A leucine in a loop of PurS, a subunit of phosphoribosylformylglycinamidine synthase from Synechococcales, offers a binder two kinds of contact: a branched hydrocarbon side chain to cover and a backbone available for hydrogen bonds. Here it meets a helical minibinder of 94 residues. All structures and binding effects described are computed, and none has been measured.

Target sequence: MPRYQARVLVHLRPSVLDPAGEATRSAASRLGVQGIERLRIGKAVELELEASDEADARQQVELLSDRLLANPVIENWTLELKLS

Starting binder sequence: MSEEEIKEKVKYYVELFEENEDSSIETLKYYTIKAIELAIEYIELKGSKDEKVQNVYKILKEMANYIKTDITKYQVFQFFEQAVAYAKYLGILQ

Modelled complex:
């Protein structure tokens, strides 16, 4: 079966306050990086899977992203999928 | 309940979760919901009109409602971690 590499970027929705981003921005200012207007922190999830075709791989990774990887209340995700 | 009493109770439930991660999903949900409800009460007591604090207030309420639904134990852990992050942001935890 073909092998696919997937990268899922999970991040807080734009309207959701990011406490880690706020803390990091504050820390950056103390290091002298004071021009940051907005700082957002997310997660990158990388995985490899075997699937019959790209549509099959996409469906499986989208299921995983919706059901497990992202917090459905506050997070969005994006998927980059490519044949290995 | 005073600000200090709320902070002490939030810490209590957070520590219970962390010390008892092998407990049932319902027990872990209970600890998480109690911590969130106390954080909500803290915001209400302070009476803050700060836009960022009001954003956190809305999110905490949405999280508390969602946790009561049929979610997995791993999802309970995810909500717990986020609740702790918001509690730290509010100054309830260090």
């Amino acid at each position: 079966m073909p092998r696919y590499q997937a990268r899922v970027l999970v991040h807080l929705r734009p309207s959701v306050l990011d406490p880690a981003g706020e803390a990091t921005r504050s820390a950056a200012s103390r290091l002298g990086v004071q021009g940051i207007e907005r700082l957002r922190i997310g997660k990158a999830v990388e995985l490899e899977l075997e699937a019959s075709d790209e549509a099959d791989a996409r469906q499986q990774v989208e299921l995983l992203s919706d059901r497990l990887l992202a917090n459905p209340v506050i997070e969005n995700w994006t998927l980059e999928l490519k044949l290995s | 309940m005073s600000e200090e009493e709320i902070k002490e109770k939030v810490k209590y439930y957070v520590e219970l979760f962390e010390e008892n991660e092998d407990s049932s999903i319902e027990t872990l949900k209970y600890y998480t919901i109690k911590a969130i409800e106390l954080a909500i009460e803290y915001i209400e007591l302070k009476g803050s009109k700060d836009e960022k604090v009001q954003n956190v207030y809305k999110i905490l309420k949405e999280m508390a409602n969602y946790i009561k639904t049929d979610i997995t134990k791993y999802q309970v852990f995810q909500f717990f971690e986020q609740a702790v992050a918001y509690a730290k942001y509010l100054g309830i935890l260090q």

The leucine is target L17. From binder helix 3, K52 and V56 lie against it, N55 hydrogen bonds to its backbone, and I59 covers neighbouring target V16. From helix 4, Y86 and Y89 meet target L17 and P19. A second target loop, A70 to I74, receives binder Y66, F79 and Q82. Each variant is made from the working design, the best so far, and compared with it.

## Variant 1: M63R/Q78S/F79A

M63R/Q78S/F79A comes out behind in the prediction and is set aside. In the starting binder, M63 and Q78 only graze the target, while F79 rests on target N71 and V73. Alanine removes that ring, a plausible cost, but the variant cannot be placed reliably on the target and the three effects cannot be separated.

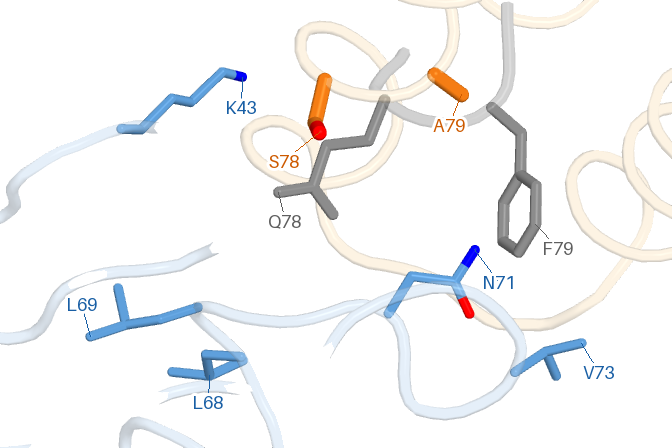
Q78S and F79A near target K43, L68, L69, N71 and V73, with old side chains gray, new ones orange and target residues blue. The close-ups each come from a single predicted structure, whose polar contacts are dashed; a bond that most other predictions lack is treated as absent in the text.

## Variant 2: N55D

N55D is predicted to weaken binding. The binder's asparagine hydrogen bonds to the backbone of target S15 and L17. Aspartate has nearly the same shape but is charged and cannot donate a hydrogen bond, so it probably suits backbone carbonyls poorly. No dependable model of the complex is available to confirm this.

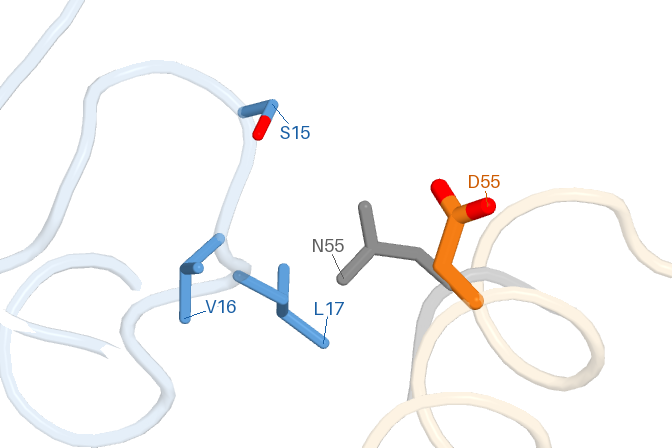
N55D beside target S15, V16 and L17.

## Variant 3: E19K/I59N/Q78E

E19K/I59N/Q78E is expected to be a weaker binder, and its position on the target is uncertain. Binder E19, in helix 1, has no lasting contact, and Q78 only skims target K43, L68 and L69. Replacing the hydrocarbon of I59 with an amide beside target V16 may be the cost, though that substitution is not tested alone.

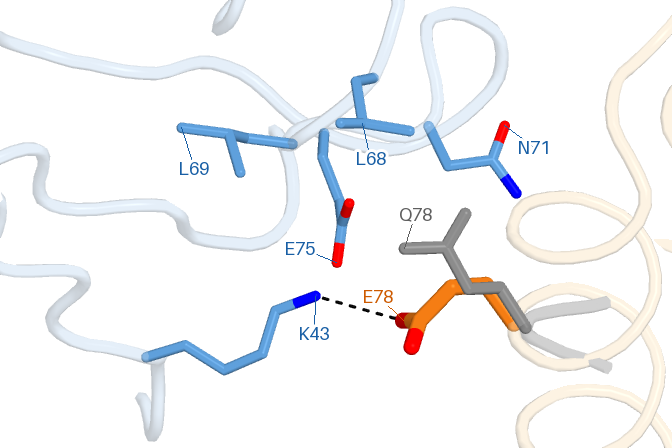
Q78E with target K43, L68, L69, N71 and E75.

## Variant 4: I59Y

I59Y leaves predicted binding about the same and is not kept. The tyrosine still covers target V16, reaches I74 and hydrogen bonds to S15, while binder V56 loses its contact with target L17. The gains and the loss may offset each other.

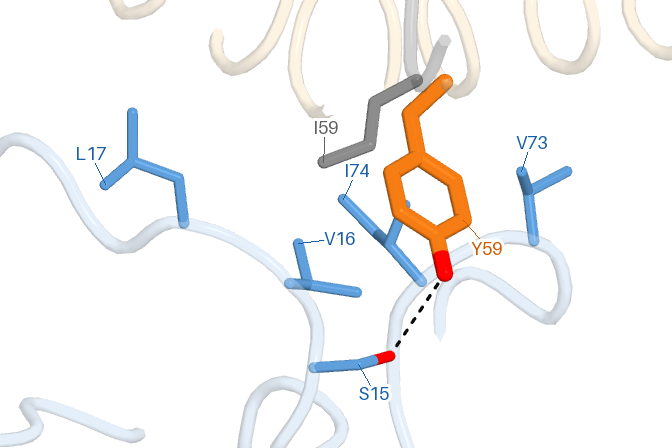
I59Y among target S15, V16, L17, V73 and I74.

## Variant 5: F79R

F79R comes out roughly level in the prediction, so the starting sequence remains the working design. Arginine keeps the phenylalanine's contact with target N71 but gives up V73. Elsewhere, binder I59 meets target I74, Q75 meets target L68, and Q82 hydrogen bonds to target N71. These additions, and arginine's long aliphatic stem, may compensate for the missing ring.

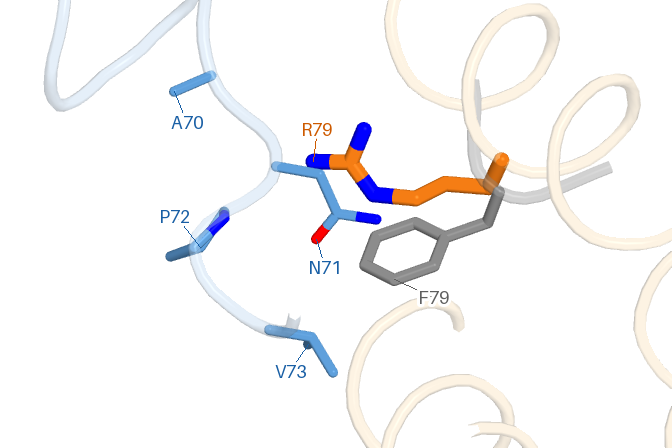
F79R beside target A70, N71, P72 and V73.

## Variant 6: F79M

F79M is predicted to strengthen binding greatly and becomes the working design. Methionine lies along target N71, P72 and V73, adding the proline to the surface that phenylalanine covers. Binder M63 settles against target V73, and binder T72 and Q75 hydrogen bond to the backbone of target R67 and D66, respectively. A flexible, nonpolar chain probably follows this loop better than a rigid ring or a chain with a charged tip.

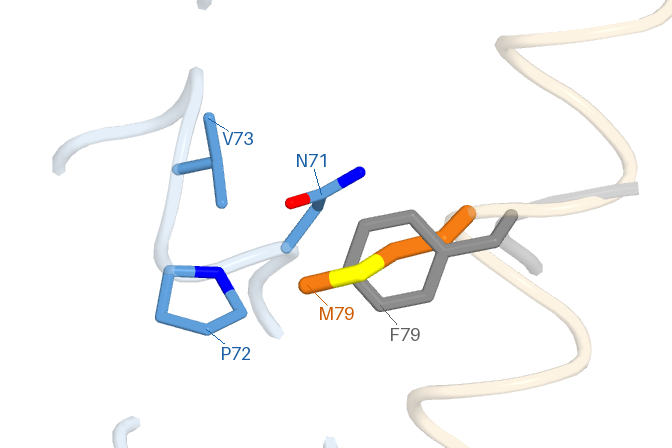
F79M against target N71, P72 and V73.

## Variant 7: N65E/Q82L/Y89F

N65E/Q82L/Y89F comes out ahead in the prediction, and all three substitutions are carried forward. At binder position 82, glutamine's contact with target I74 gives way to leucine's with L12 and P19, a good chemical match. F89 keeps target L17 but leaves P19, and position 65 has no persistent contact in either form.

Binder Y66 gains contact with target N71, and T72 with target L68, while the M63 contact and two backbone bonds acquired with F79M disappear. The new leucine is a likely contributor, but no variant isolates it.

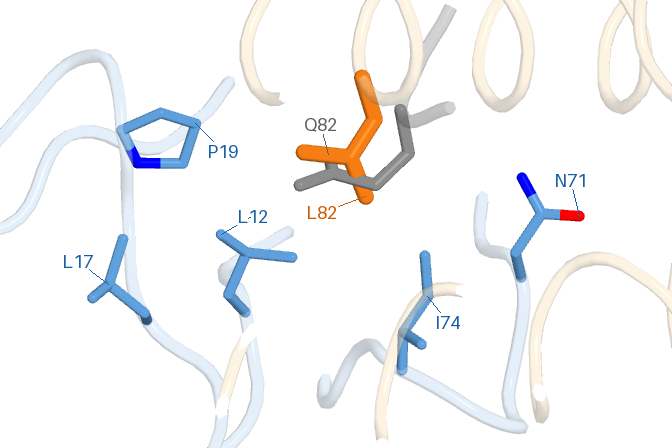
Q82L among target L12, L17, P19, N71 and I74.

## Variant 8: N55R

With N55R, the design is expected to be a much weaker binder. The compact amide that bonds to the backbone of target S15 and L17 is gone, and no trustworthy arrangement of the complex emerges. Arginine can donate hydrogen bonds, but is probably too long to do so from this position.

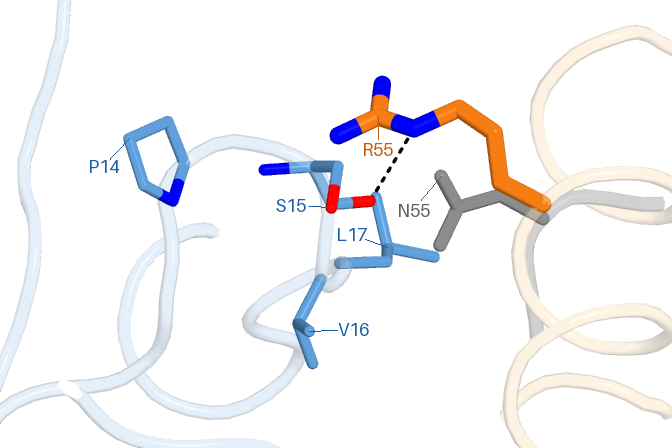
N55R beside target P14, S15, V16 and L17.

## Variant 9: Y86W

Y86W falls far behind in the prediction. Tryptophan preserves the hydrogen bond to the target L17 backbone and the contact with P19, but leans on V16 instead of L17. Binder K52 also loses its salt bridge to target E22, and Q75 leaves target L68. The larger ring may disturb the surrounding fit more than new contacts with target I74 can repay.

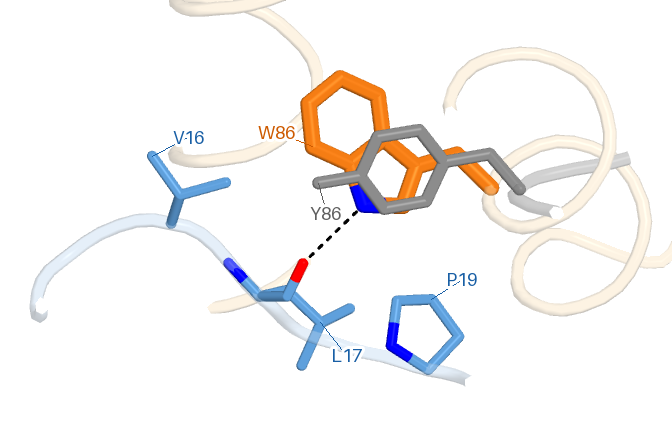
Y86W against target V16, L17 and P19.

## Variant 10: Y66Q

Y66Q is predicted to weaken binding sharply. The tyrosine, on binder helix 3, covers target N71 and V73 and hydrogen bonds to N71, whereas glutamine retains only V73. Binder T72 and Q75 also release target L68, and the Q75 backbone loses its bond to target N71. The ring seems to brace this whole end of the interface.

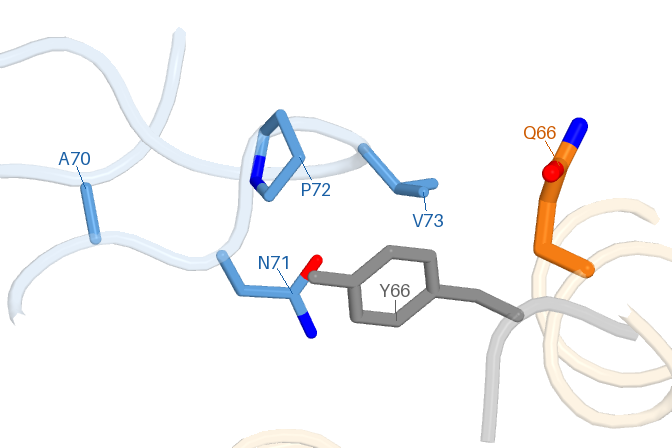
Y66Q beside target A70, N71, P72 and V73.

## Variant 11: E62F/Y66M/F89K

E62F/Y66M/F89K comes out far behind in the prediction, with no reliable placement on the target. Binder E62 has no stable contact to lose. However, methionine cannot reproduce the bond from Y66 to target N71, and lysine brings a charge to where F89 covers target L17. Either change could contribute.

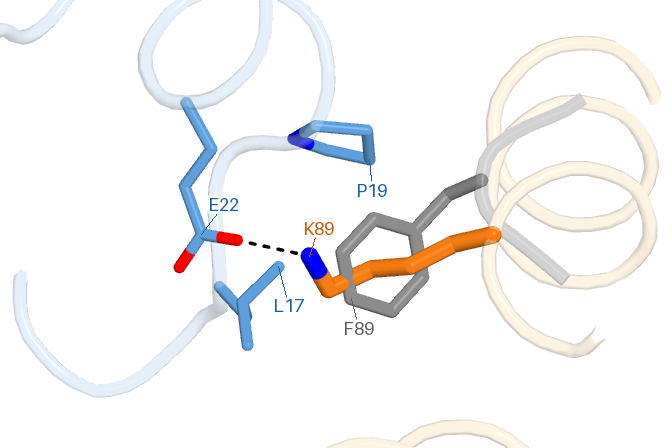
F89K near target L17, P19 and E22.

## Variant 12: Y66T

Y66T is expected to make a far weaker binder. Like glutamine, threonine touches target V73 but loses N71, and the same contacts of binder T72 and Q75 vanish. A hydroxyl on a short side chain apparently cannot replace the reach and surface of tyrosine.

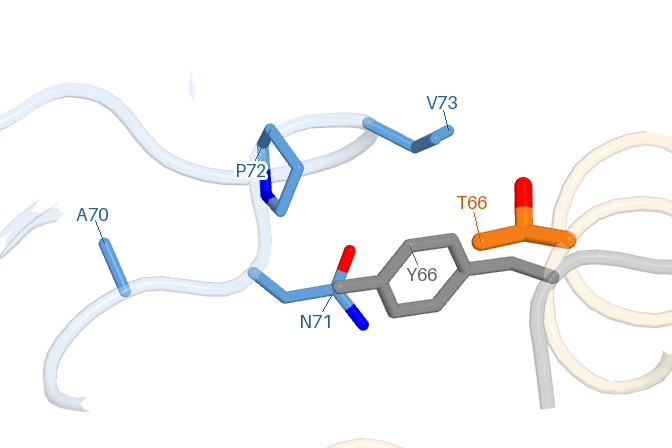
Y66T with target A70, N71, P72 and V73.

## Variant 13: K52R

K52R is predicted to weaken binding. Both side chains lie against target L17 and form a salt bridge with E22, and arginine even avoids lysine's close approach to the positive target R25. The contacts do not explain this result.

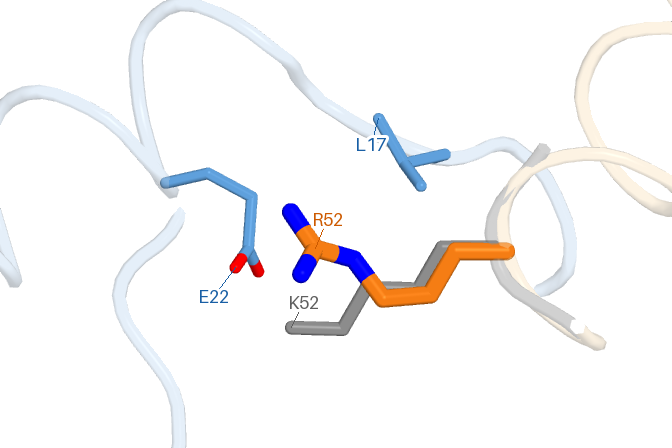
K52R beside target L17 and E22.

## Variant 14: M79N

M79N puts the design far behind in the prediction. In the working design, methionine touches target N71 and I74, and asparagine exchanges this packing for a hydrogen bond to N71. Binder T72 and Q75 lose target L68, and binder Y74 loses target L69. Since arginine is tolerated here in the starting design, the trouble may be the loss of a long aliphatic chain more than polarity itself.

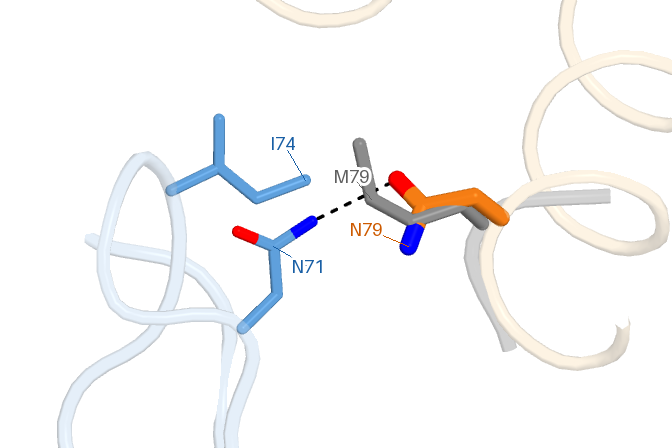
M79N near target N71 and I74.

## Variant 15: M79G/L82F/F89D

M79G/L82F/F89D is expected to be a much weaker binder. Glycine gives up methionine's contacts, F82 spreads over target L12, V16, P19 and I74, and D89 sets a carboxylate against the nonpolar target L17. The binder shifts, bringing E62 and M63 onto target V73 and taking K52 away from target L17 and E22. The broader contact at position 82 does not rescue the combination, although its own effect is unknown.

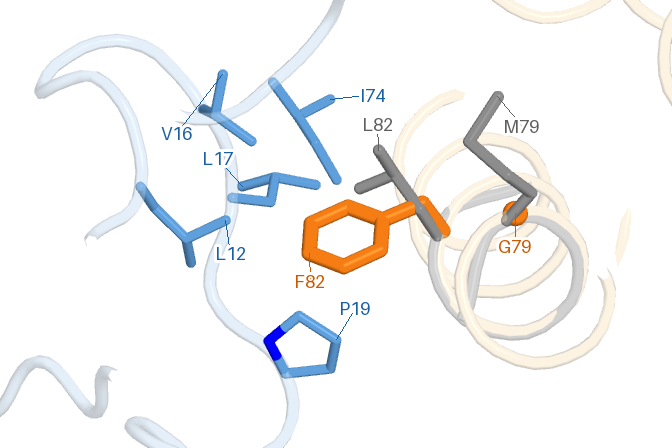
L82F and M79G near target L12, V16, L17, P19 and I74, with the old binder laid onto the new pose.

## Variant 16: N55S

N55S is predicted to weaken binding greatly, and the bound arrangement is unresolved. Serine is probably too short to bridge the backbone of target S15 and L17. Taken with aspartate and arginine, it suggests that this site needs both the length and the hydrogen bonding pattern of asparagine.

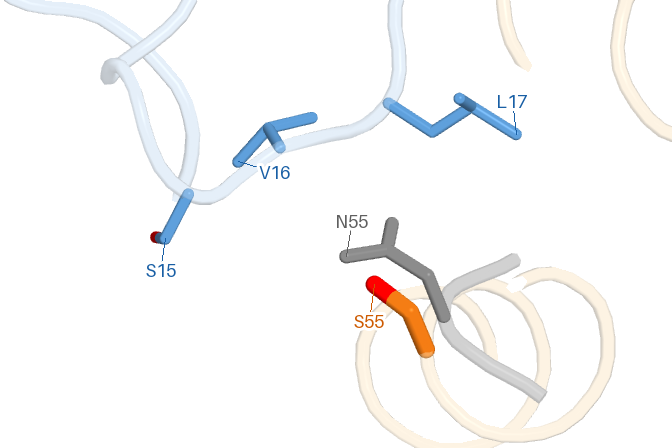
N55S next to target S15, V16 and L17.

## Variant 17: V56I/I59Y/Q78N

V56I/I59Y/Q78N comes out ahead in the prediction and becomes the working design. Y59 keeps target V16 and both rests against and hydrogen bonds to S15. I56 loses valine's contact with target L17, which binder N55 now touches. The shorter N78 gives up a hydrogen bond to target K43, and binder E81 forms a salt bridge with that lysine. Binder M63 replaces M79 against target I74.

I59Y alone makes little predicted difference in the starting design, so the gain may depend on its companions or on the substitutions adopted since.

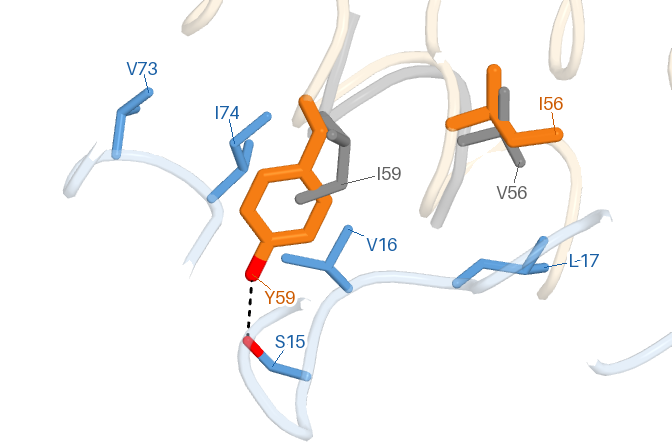
I59Y and V56I among target S15, V16, L17, V73 and I74.

## Variant 18: I71E/Y74R/Y86F

I71E/Y74R/Y86F is expected to be a far weaker binder and yields no dependable complex. Phenylalanine lacks the hydroxyl through which binder Y86 bonds to the target L17 backbone. Charged residues also replace binder I71, a loop residue that brushes target N71, and binder Y74, which covers target L69. The loss cannot be assigned to any one of these.

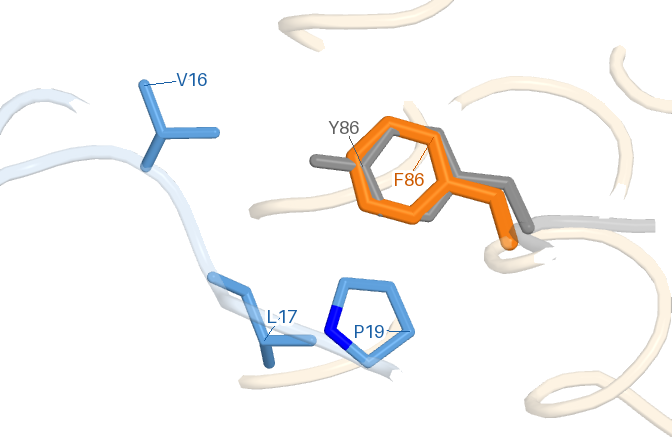
Y86F beside target V16, L17 and P19.

## Variant 19: E19K/T32S/Q75K

E19K/T32S/Q75K lands far behind in the prediction. Binder positions 19 and 32, in helices 1 and 2, have no lasting target contact before or after. Lysine at 75 still touches target L68 and N71, but a bond to the target R67 backbone replaces glutamine's bonds to the A70 backbone and to N71. This exchange is the most direct explanation, though the other substitutions could affect the binder's fold.

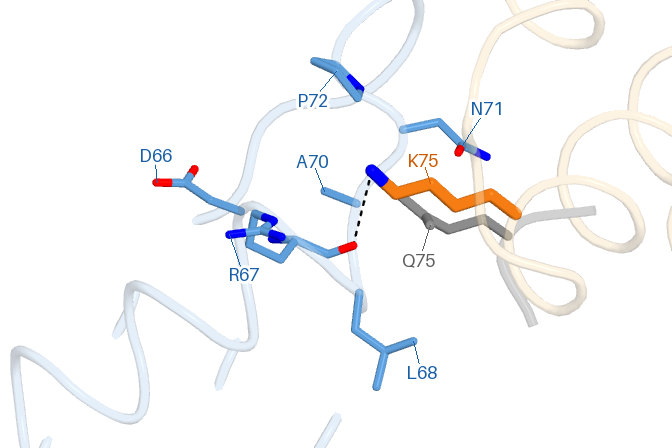
Q75K among target D66, R67, L68, A70, N71 and P72.

## What the target asks of a binder

The best design overall is variant 17, which carries V56I/I59Y/N65E/Q78N/F79M/Q82L/Y89F and is expected to be a much stronger binder than the starting design. Its interface is modelled with confidence.

Final binder sequence: MSEEEIKEKVKYYVELFEENEDSSIETLKYYTIKAIELAIEYIELKGSKDEKVQNIYKYLKEMAEYIKTDITKYQVFNMFELAVAYAKFLGILQ

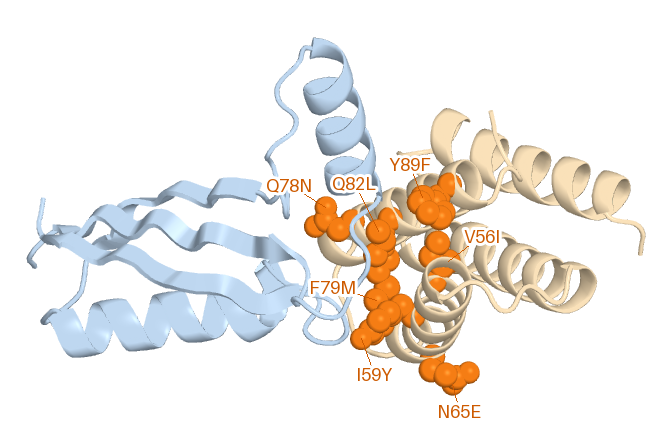
The final complex, with the target pale blue, the binder pale orange and side chains that differ from the start shown as orange spheres.

Around target L17, the predictions favor backbone hydrogen bonds set within nonpolar packing. Binder N55 and Y86 supply the bonds, and lysine is preferred to arginine at 52, opposite target E22. Leucine at 82 covers target L12 and P19, phenylalanine at 89 covers L17, and tyrosine at 59 meets S15 and V16, although these three are favored only as parts of combinations.

Along target L68 to I74, the predictions favor tyrosine at binder position 66 and a long, flexible, nonpolar methionine at 79. Glutamine at 75, bonded to target A70 and N71, has less direct support.

They disfavor changing the length or charge of binder N55, enlarging the ring at 86, and placing smaller polar residues at 66 or 79. Charge at 89 is also suspect, though it appears only alongside other substitutions. The designs that fare best in the prediction hold both target loops at once, covering their nonpolar side chains and hydrogen bonding to their backbones.